Reshaping a nanobody against a DUF1508 domain-containing protein

An arginine rises from a beta strand of the target, a DUF1508 domain-containing protein, and hydrogen bonds to the backbone of the starting nanobody's CDR3 loop. Structures and outcomes here are computed rather than measured, with every change in binding taken from a structure prediction model's rating of the interface.

Target: MGKFAIKPTNDGKYMFNLIANNNQVICTSQTYTSVANCKVGAESVRKNCAVDVEDQTVEGYEVLKNPKYEMYTDAGGKYRFRLKASNGEIVAASQAYADKASCLKGIRSIGSHAPDAEIVVIEPEE

Starting nanobody: QVQLQESGGGSVQAGGSLTLSCAASGYTEGIILYGWFRQAPGKENEGVAAIDVFDGSPTYADSVKGRFTISRDNAKDTVYLRMNSLKPEDTAIYYCASQNMFGGDPSKYDYWGQGTQVTVSS

A model of the two together, with the target as the first chain:
Amino acid sequence: MGKFAIKPTNDGKYMFNLIANNNQVICTSQTYTSVANCKVGAESVRKNCAVDVEDQTVEGYEVLKNPKYEMYTDAGGKYRFRLKASNGEIVAASQAYADKASCLKGIRSIGSHAPDAEIVVIEPEE
Amino acid sequence: QVQLQESGGGSVQAGGSLTLSCAASGYTEGIILYGWFRQAPGKENEGVAAIDVFDGSPTYADSVKGRFTISRDNAKDTVYLRMNSLKPEDTAIYYCASQNMFGGDPSKYDYWGQGTQVTVSS
């Protein structure tokens, strides 16, 4: 059972990580001004996690309509994905992957964890 | 918003060493990648080195492998470029850049510093 872990950021906002059963971070959210808004963001990942992948690493790739995953190479040449909601907002982004197959497994991991993931709020240590 | 400030540039003889620093401030939790770039007169801007924020893995341009080392001080949001065995062709303006996980262009660096000059004389 995965979880959406909400925690504070240094600039006084909130973010979440979607964490797999093995405690690996699958994806990370943008910042939100409140815990309530952060929860809405987590629900957006849950709602949109089973959408098609736009593979931007292929020359001449077909641009898909939102919502979608965008798989791309980051500025350092590693593979990453982003999840876009229907309004085009990026609701989740991944860590780096060394190859496309691993990146696609990360996308599948969102689909297997997000639907049932519990939302928890992580208290900061003193 | 992220602000980047480079320091450590200067003049050095061929074979010498310099260490550049890049201090990041603002929303630094969103940074996924730091990069060093350089632009020599009459040349295109080129990537020199990059470091992944979460796993610390570095990448280097072929022209600097074995001579340059990128590293990061997580506690201070500072990235370093240690440049050894400097050659005249390393003369350039060096820029620190960062990619944010939610930046507009997912394949490009989102924030750039002002640059610091490195001059290597023969």

That arginine is Arg82. Numbering runs sequentially along each chain, without an antibody scheme. Mutations are always in the nanobody, and each variant is compared with the template, the best design so far.

Variant 1. Threonine in place of Pro58 (CDR2) and glutamate in place of Gln99 (CDR3) rank better and become the template. Position 58 makes no steady contact either way. Glu99 keeps the hydrogen bond to the target's Ala75 backbone and now lies against its Asp74, despite their like charges. Nanobody Ser107 gains a hydrogen bond to the target's Thr73 backbone, which may help.

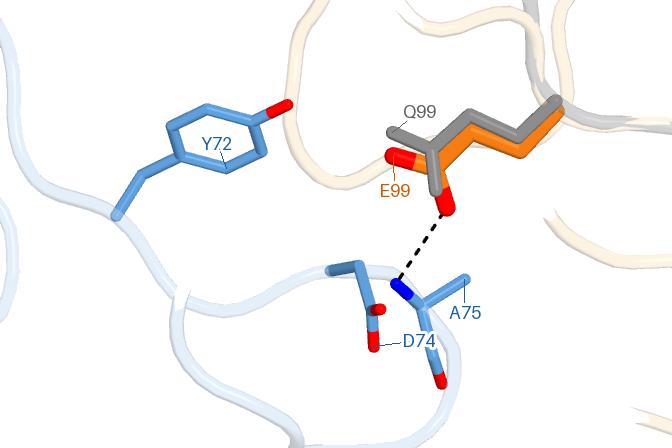
Glutamate in place of Gln99 near target Tyr72, Asp74 and Ala75, with the old side chain gray, the new one orange and target residues blue. Each close-up shows one of several predicted models, with close polar atoms joined by dashes; the description keeps to bonds found in a majority of the models.

Variant 2. Tryptophan in place of Phe102 and asparagine in place of Tyr109, both in CDR3, score far below the template. Phe102 had nestled among the target's Ser29, Gln30, Ile90 and Ala93, and Tyr109 against its Ala75. Tryptophan may be too bulky, but the model cannot place this variant reliably, so the cause is uncertain.

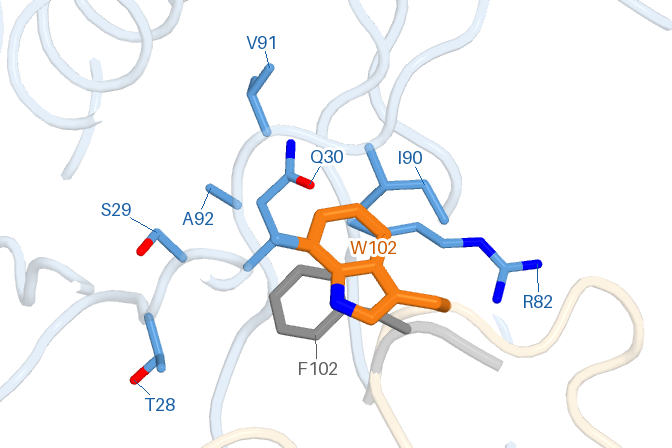
Tryptophan in place of Phe102, with target Gln30, Arg82 and Ile90.

Variant 3. With proline in place of Gly104 and glycine in place of Ser107, predicted affinity is higher, and both CDR3 mutations stay. Position 104 loses a faint contact with the target's Arg82, and Gly107 gives up the Thr73 hydrogen bond, only brushing Tyr72 through Ala75. Nanobody Pro106, however, now rests on Arg82, suggesting a better-seated loop.

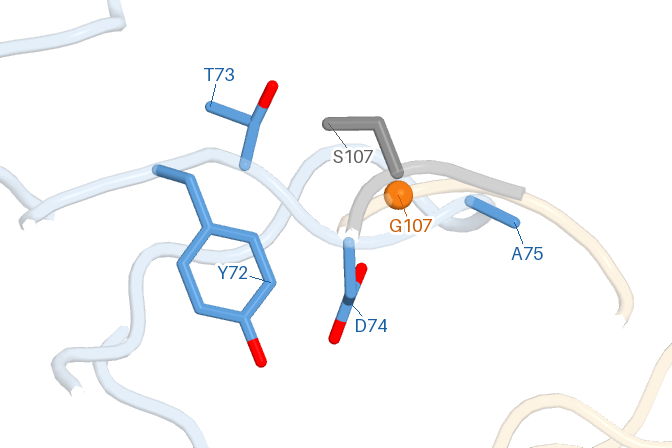
Glycine in place of Ser107, beside target Tyr72 through Ala75.

Variant 4. Aspartate in place of Gly103 and tyrosine in place of Pro106 are predicted to be strongly deleterious. Position 103 keeps its backbone hydrogen bond to the target's Arg82. Tyr106 retains proline's partners, reaches Gln56 and hydrogen bonds to Glu70. These contacts don't explain the drop, though losing a glycine and a proline could strain the loop.

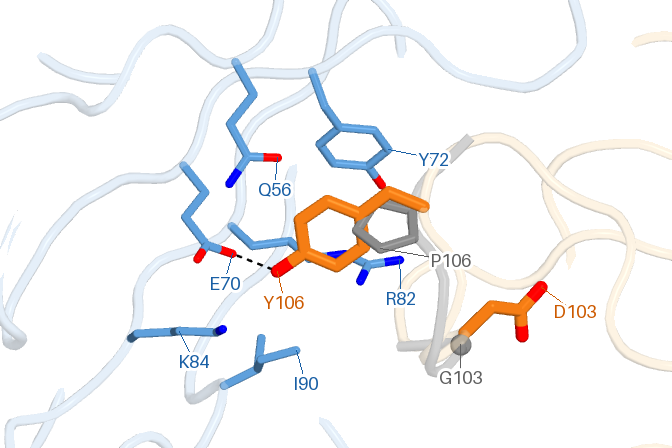
Tyrosine in place of Pro106 and aspartate in place of Gly103, near target Glu70, Tyr72 and Arg82.

Variant 5. Glutamine in place of Asp52 and serine in place of Phe54, in CDR2, rank worse. The salt bridge from Asp52 to the target's Lys78 gives way to a hydrogen bond with Arg80, while position 54 remains peripheral. The lost charge pair may matter, but the whole nanobody also docks differently.

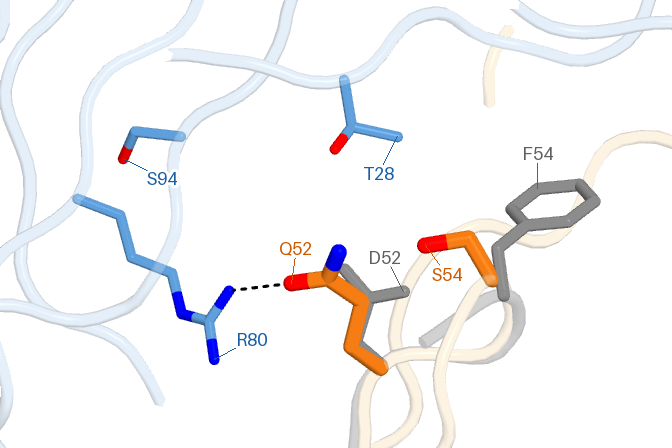
Glutamine in place of Asp52 and serine in place of Phe54, near target Thr28 and Arg80, with the old nanobody overlaid on the new pose.

Variant 6. Tyrosine in place of Asn100 and leucine in place of Phe102 make the nanobody much less likely to bind, by the model. Position 100 only grazes the target's Arg82, before and after. Leu102 holds Gln30 and Ile90 but lets go of Ser29, Ala92 and Ala93, perhaps covering less surface than a flat ring. Some CDR1 contacts disappear too.

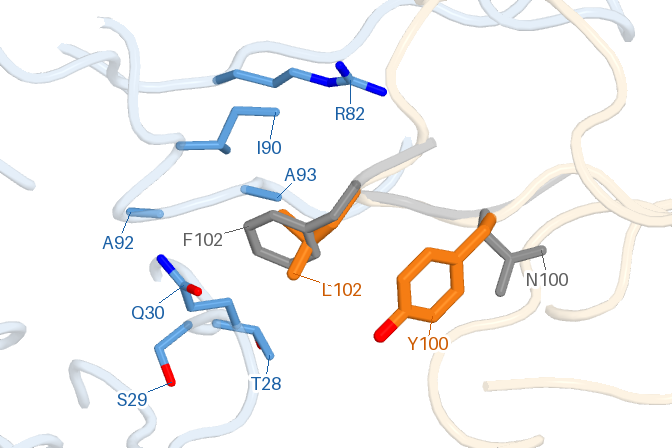
Leucine in place of Phe102 and tyrosine in place of Asn100, with target Gln30, Arg82 and Ile90.

Variant 7. Glutamate in place of Asp52 and threonine in place of Gly107 score below the template. The longer acid shifts its salt bridge from the target's Lys78 to Arg80, and Thr107 adds bulk without a firm contact. Either could unsettle the fit, and CDR1 again loses its contacts with the target's Ser29 and Asp74.

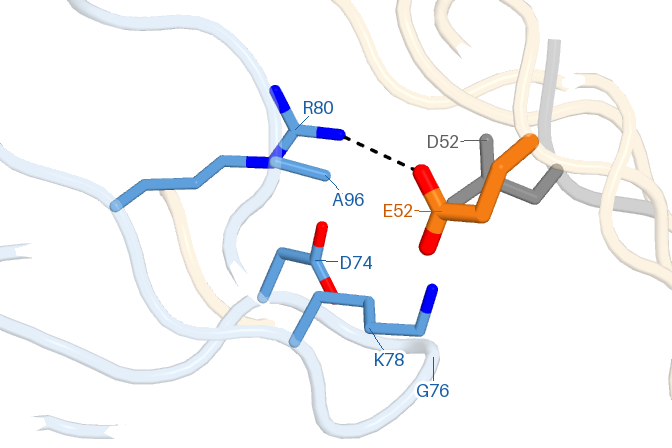
Glutamate in place of Asp52, near target Asp74, Lys78 and Arg80.

Variant 8. Serine in place of Glu29 and tryptophan in place of Ile32, in CDR1, rank far worse. Glu29 had hydrogen bonded to the side chain and backbone of the target's Asn10, and Ile32 had leaned on Arg80. Serine may be too short or tryptophan too large, but no trustworthy pose emerges to tell us.

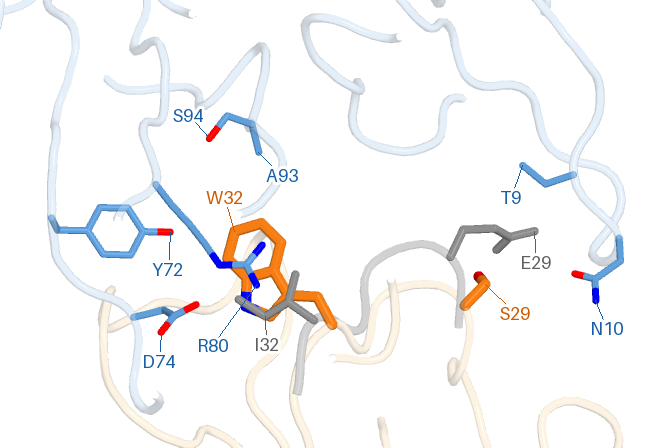
Tryptophan in place of Ile32 and serine in place of Glu29, with target Thr9, Asn10 and Arg80.

Variant 9. Serine in place of Ile32 and glutamine in place of Glu99 are predicted to be neutral, so the template stands. Ser32 largely withdraws from the target's Arg80, while Gln99 keeps the Asp74 contact and Ala75 hydrogen bond without the charge repulsion. Either neither mutation matters much, or their effects cancel.

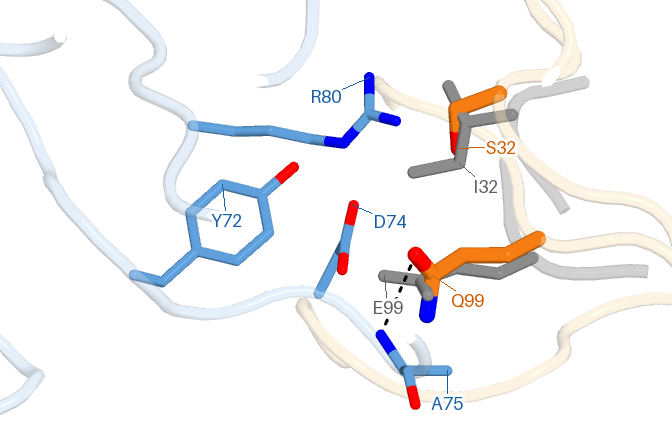
Glutamine in place of Glu99 and serine in place of Ile32, near target Asp74, Ala75 and Arg80.

Variant 10. With asparagine in place of Gly26 (CDR1) and histidine in place of Met101 (CDR3), predicted affinity is lower. Position 26 had little contact to lose. Flexible Met101 had fitted against the target's Thr28, Ala93 and Gln95, with its backbone bonded to Arg82. The stiffer, more polar histidine makes only glancing contacts, a plausible cause.

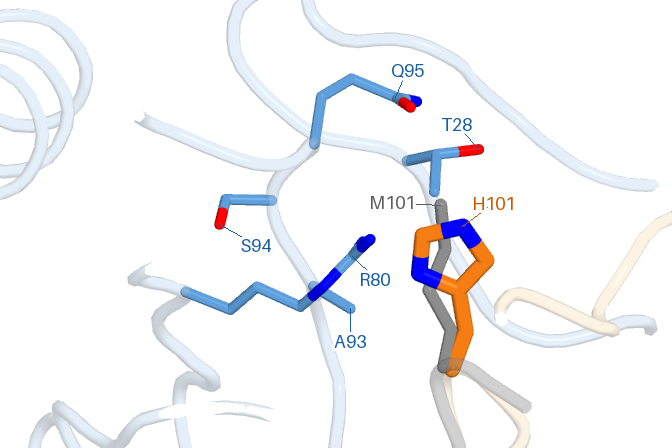
Histidine in place of Met101, among target Thr28, Ala93 and Gln95.

Variant 11. Arginine in place of Leu33 (CDR1) and glycine in place of Phe54 (CDR2) score above the template and are carried forward. Position 33 moves from the target's Asp74 and Ala75 to Ala75 and Gly76, and nanobody Glu99 settles against Ala75. Closer packing on this loop may outweigh losing Phe54's faint contact and nanobody Ser57's hydrogen bond to the target's Lys78.

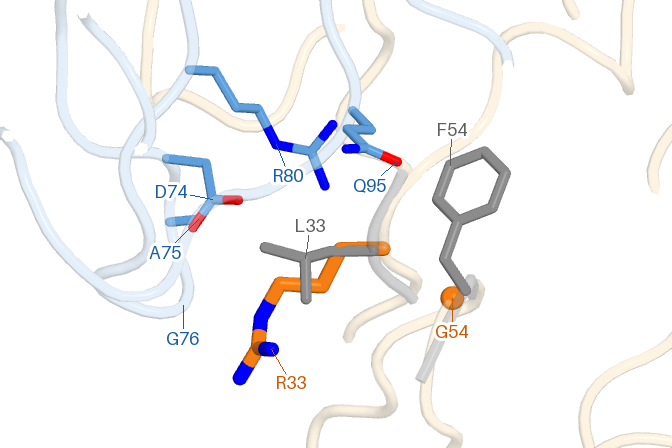
Arginine in place of Leu33 and glycine in place of Phe54, with target Ala75, Gly76 and Gln95.

Variant 12. Leucine in place of Phe102 and serine in place of Tyr109 bring a much lower predicted affinity. Leu102 again misses the target's Ser29 and Ala92, and little Ser109 loses tyrosine's contact with Ala75. A second large drop with leucine casts suspicion on position 102, though neither variant isolates it.

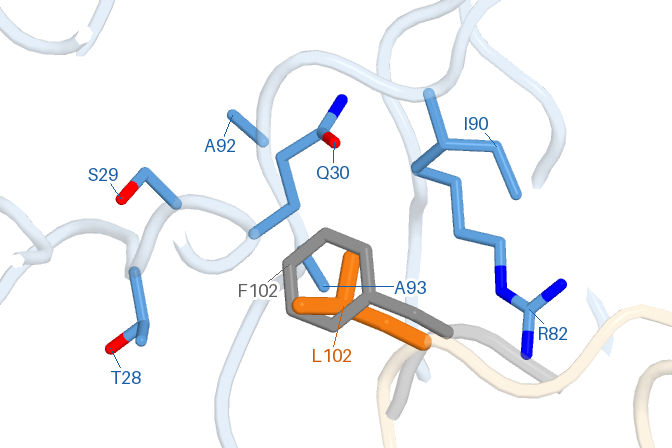
Leucine in place of Phe102, with target Ser29, Gln30, Ile90 and Ala92.

Variant 13. Isoleucine in place of Thr28 (CDR1) and glycine in place of Phe102 fall far below the template in score. Ile28 trades a hydrogen bond to the target's Asn10 for simple packing. Gly102 bonds to Gln30 through its backbone but supplies none of the ring's packing. The bonds from nanobody Glu29 to Asn10's side chain and from Met101 to Arg82 also go, so the loosening appears widespread.

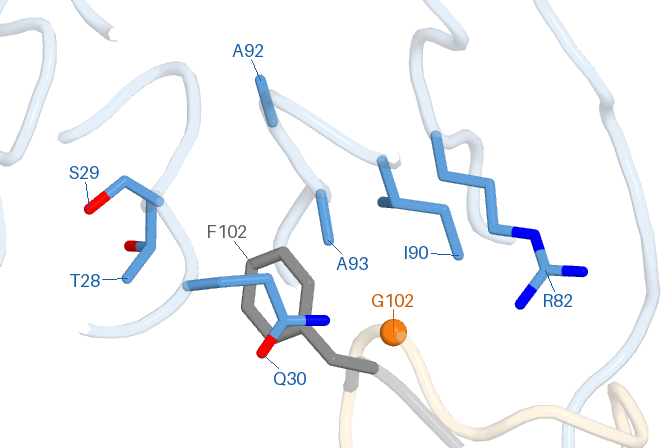
Glycine in place of Phe102, with target Gln30, Arg82 and Ile90.

Variant 14. Arginine in place of Asp105 and asparagine in place of Pro106 are predicted to be beneficial, giving a new template. Asp105 had no steady partner, and Arg105 merely skims the target's Arg82. Asn106 preserves the packing on Tyr72 and Arg82 while hydrogen bonding to Gln56, Glu70 and Arg82. A compact amide that both donates and accepts hydrogen bonds seems suited to this polar patch, even as CDR1 sheds some contacts.

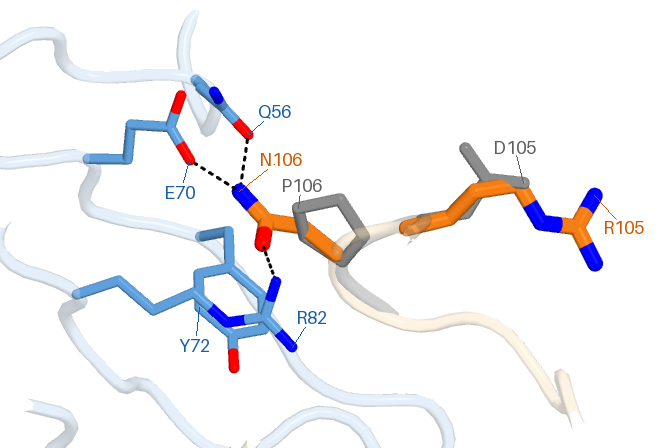
Asparagine in place of Pro106 and arginine in place of Asp105, near target Gln56, Glu70, Tyr72 and Arg82.

Variant 15. Valine in place of Thr28 and lysine in place of Gly107 rank far worse. Val28 sits closer against the target's Asn10, but Lys107 loses glycine's light contacts with Tyr72 through Ala75. Nanobody Asn106 loses its bonds to Gln56 and Glu70, and Arg105 approaches the like-charged Arg82. The long lysine may displace this part of CDR3.

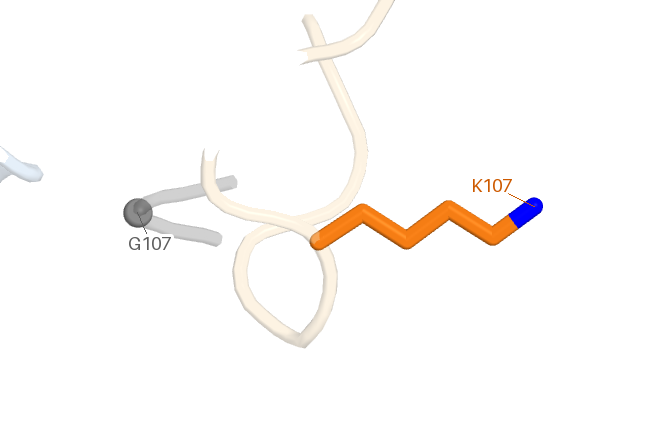
Lysine in place of Gly107, with the old nanobody overlaid on the new pose and no target residue near enough to draw.

Variant 16. Leucine in place of Gly26 and arginine in place of Tyr27 leave the nanobody about as likely to bind, by the model, and are not kept. Position 26 still just brushes the target's Asn10, while Arg27 inherits tyrosine's contact with Thr31 and adds Gln30. This edge of CDR1 seems tolerant.

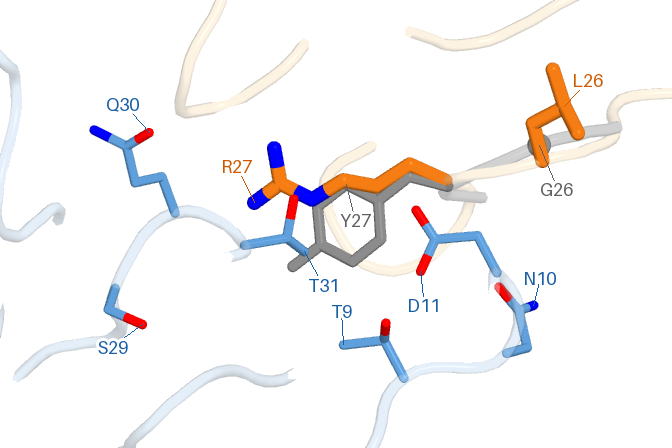
Arginine in place of Tyr27 and leucine in place of Gly26, near target Asn10, Gln30 and Thr31.

Variant 17. Aspartate in place of Glu99 and leucine in place of Asn100 are predicted to be highly deleterious. The shorter Asp99 keeps its hold on the target's Ala75 but no longer reaches Asp74, and position 100 stays marginal. Such small contact changes hardly explain the drop. Asn100, also replaced in variant 6, may help shape CDR3.

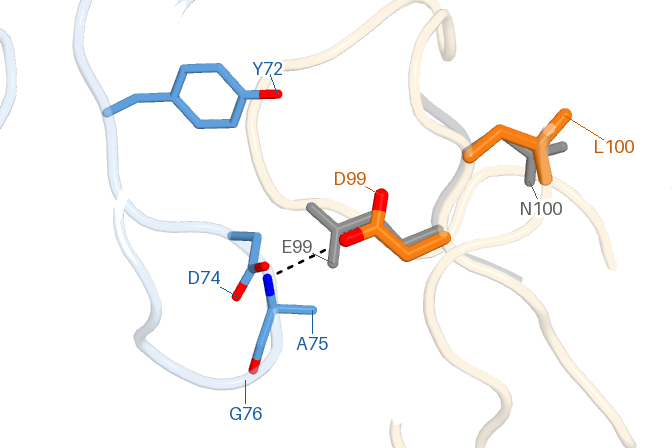
Aspartate in place of Glu99 and leucine in place of Asn100, near target Asp74 and Ala75.

The best design is variant 14, which includes the mutations of variants 1, 3 and 11. It ranks far better than the start, and its interface is predicted with confidence.

Final nanobody: QVQLQESGGGSVQAGGSLTLSCAASGYTEGIIRYGWFRQAPGKENEGVAAIDVGDGSTTYADSVKGRFTISRDNAKDTVYLRMNSLKPEDTAIYYCASENMFGPRNGKYDYWGQGTQVTVSS

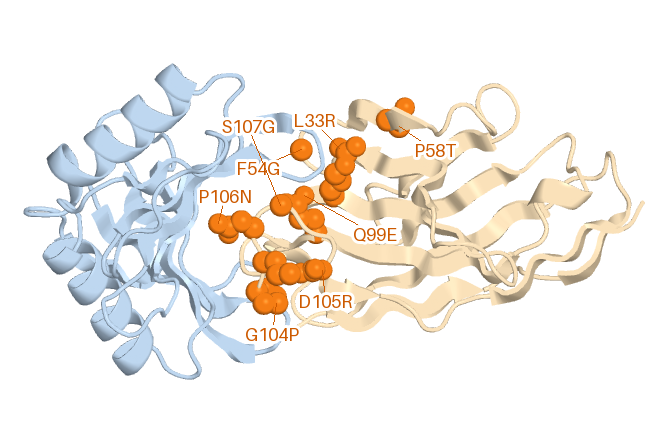
The final complex, with the target pale blue, the nanobody pale orange and side chains that differ from the start as orange spheres.

Because mutations came in pairs, what this target wants remains an inference. The predictions favor a CDR3 with phenylalanine at 102 against the target's Gln30, Ile90 and Ala93, flexible methionine at 101, and a backbone that bonds to Arg82 at 101 and 103. They favor a small amide at 106 for the target's Gln56, Glu70 and Arg82, and glutamate or glutamine at 99 for its Ala75 backbone. Around that core, they favor Glu29 on the target's Asn10, Arg33 and Tyr109 on its Ala75, and Asp52 and Asp55 paired with its Lys78. They disfavor resizing Phe102, adding bulk at 107, and replacing Asn100 or Thr28 with larger or more hydrophobic residues.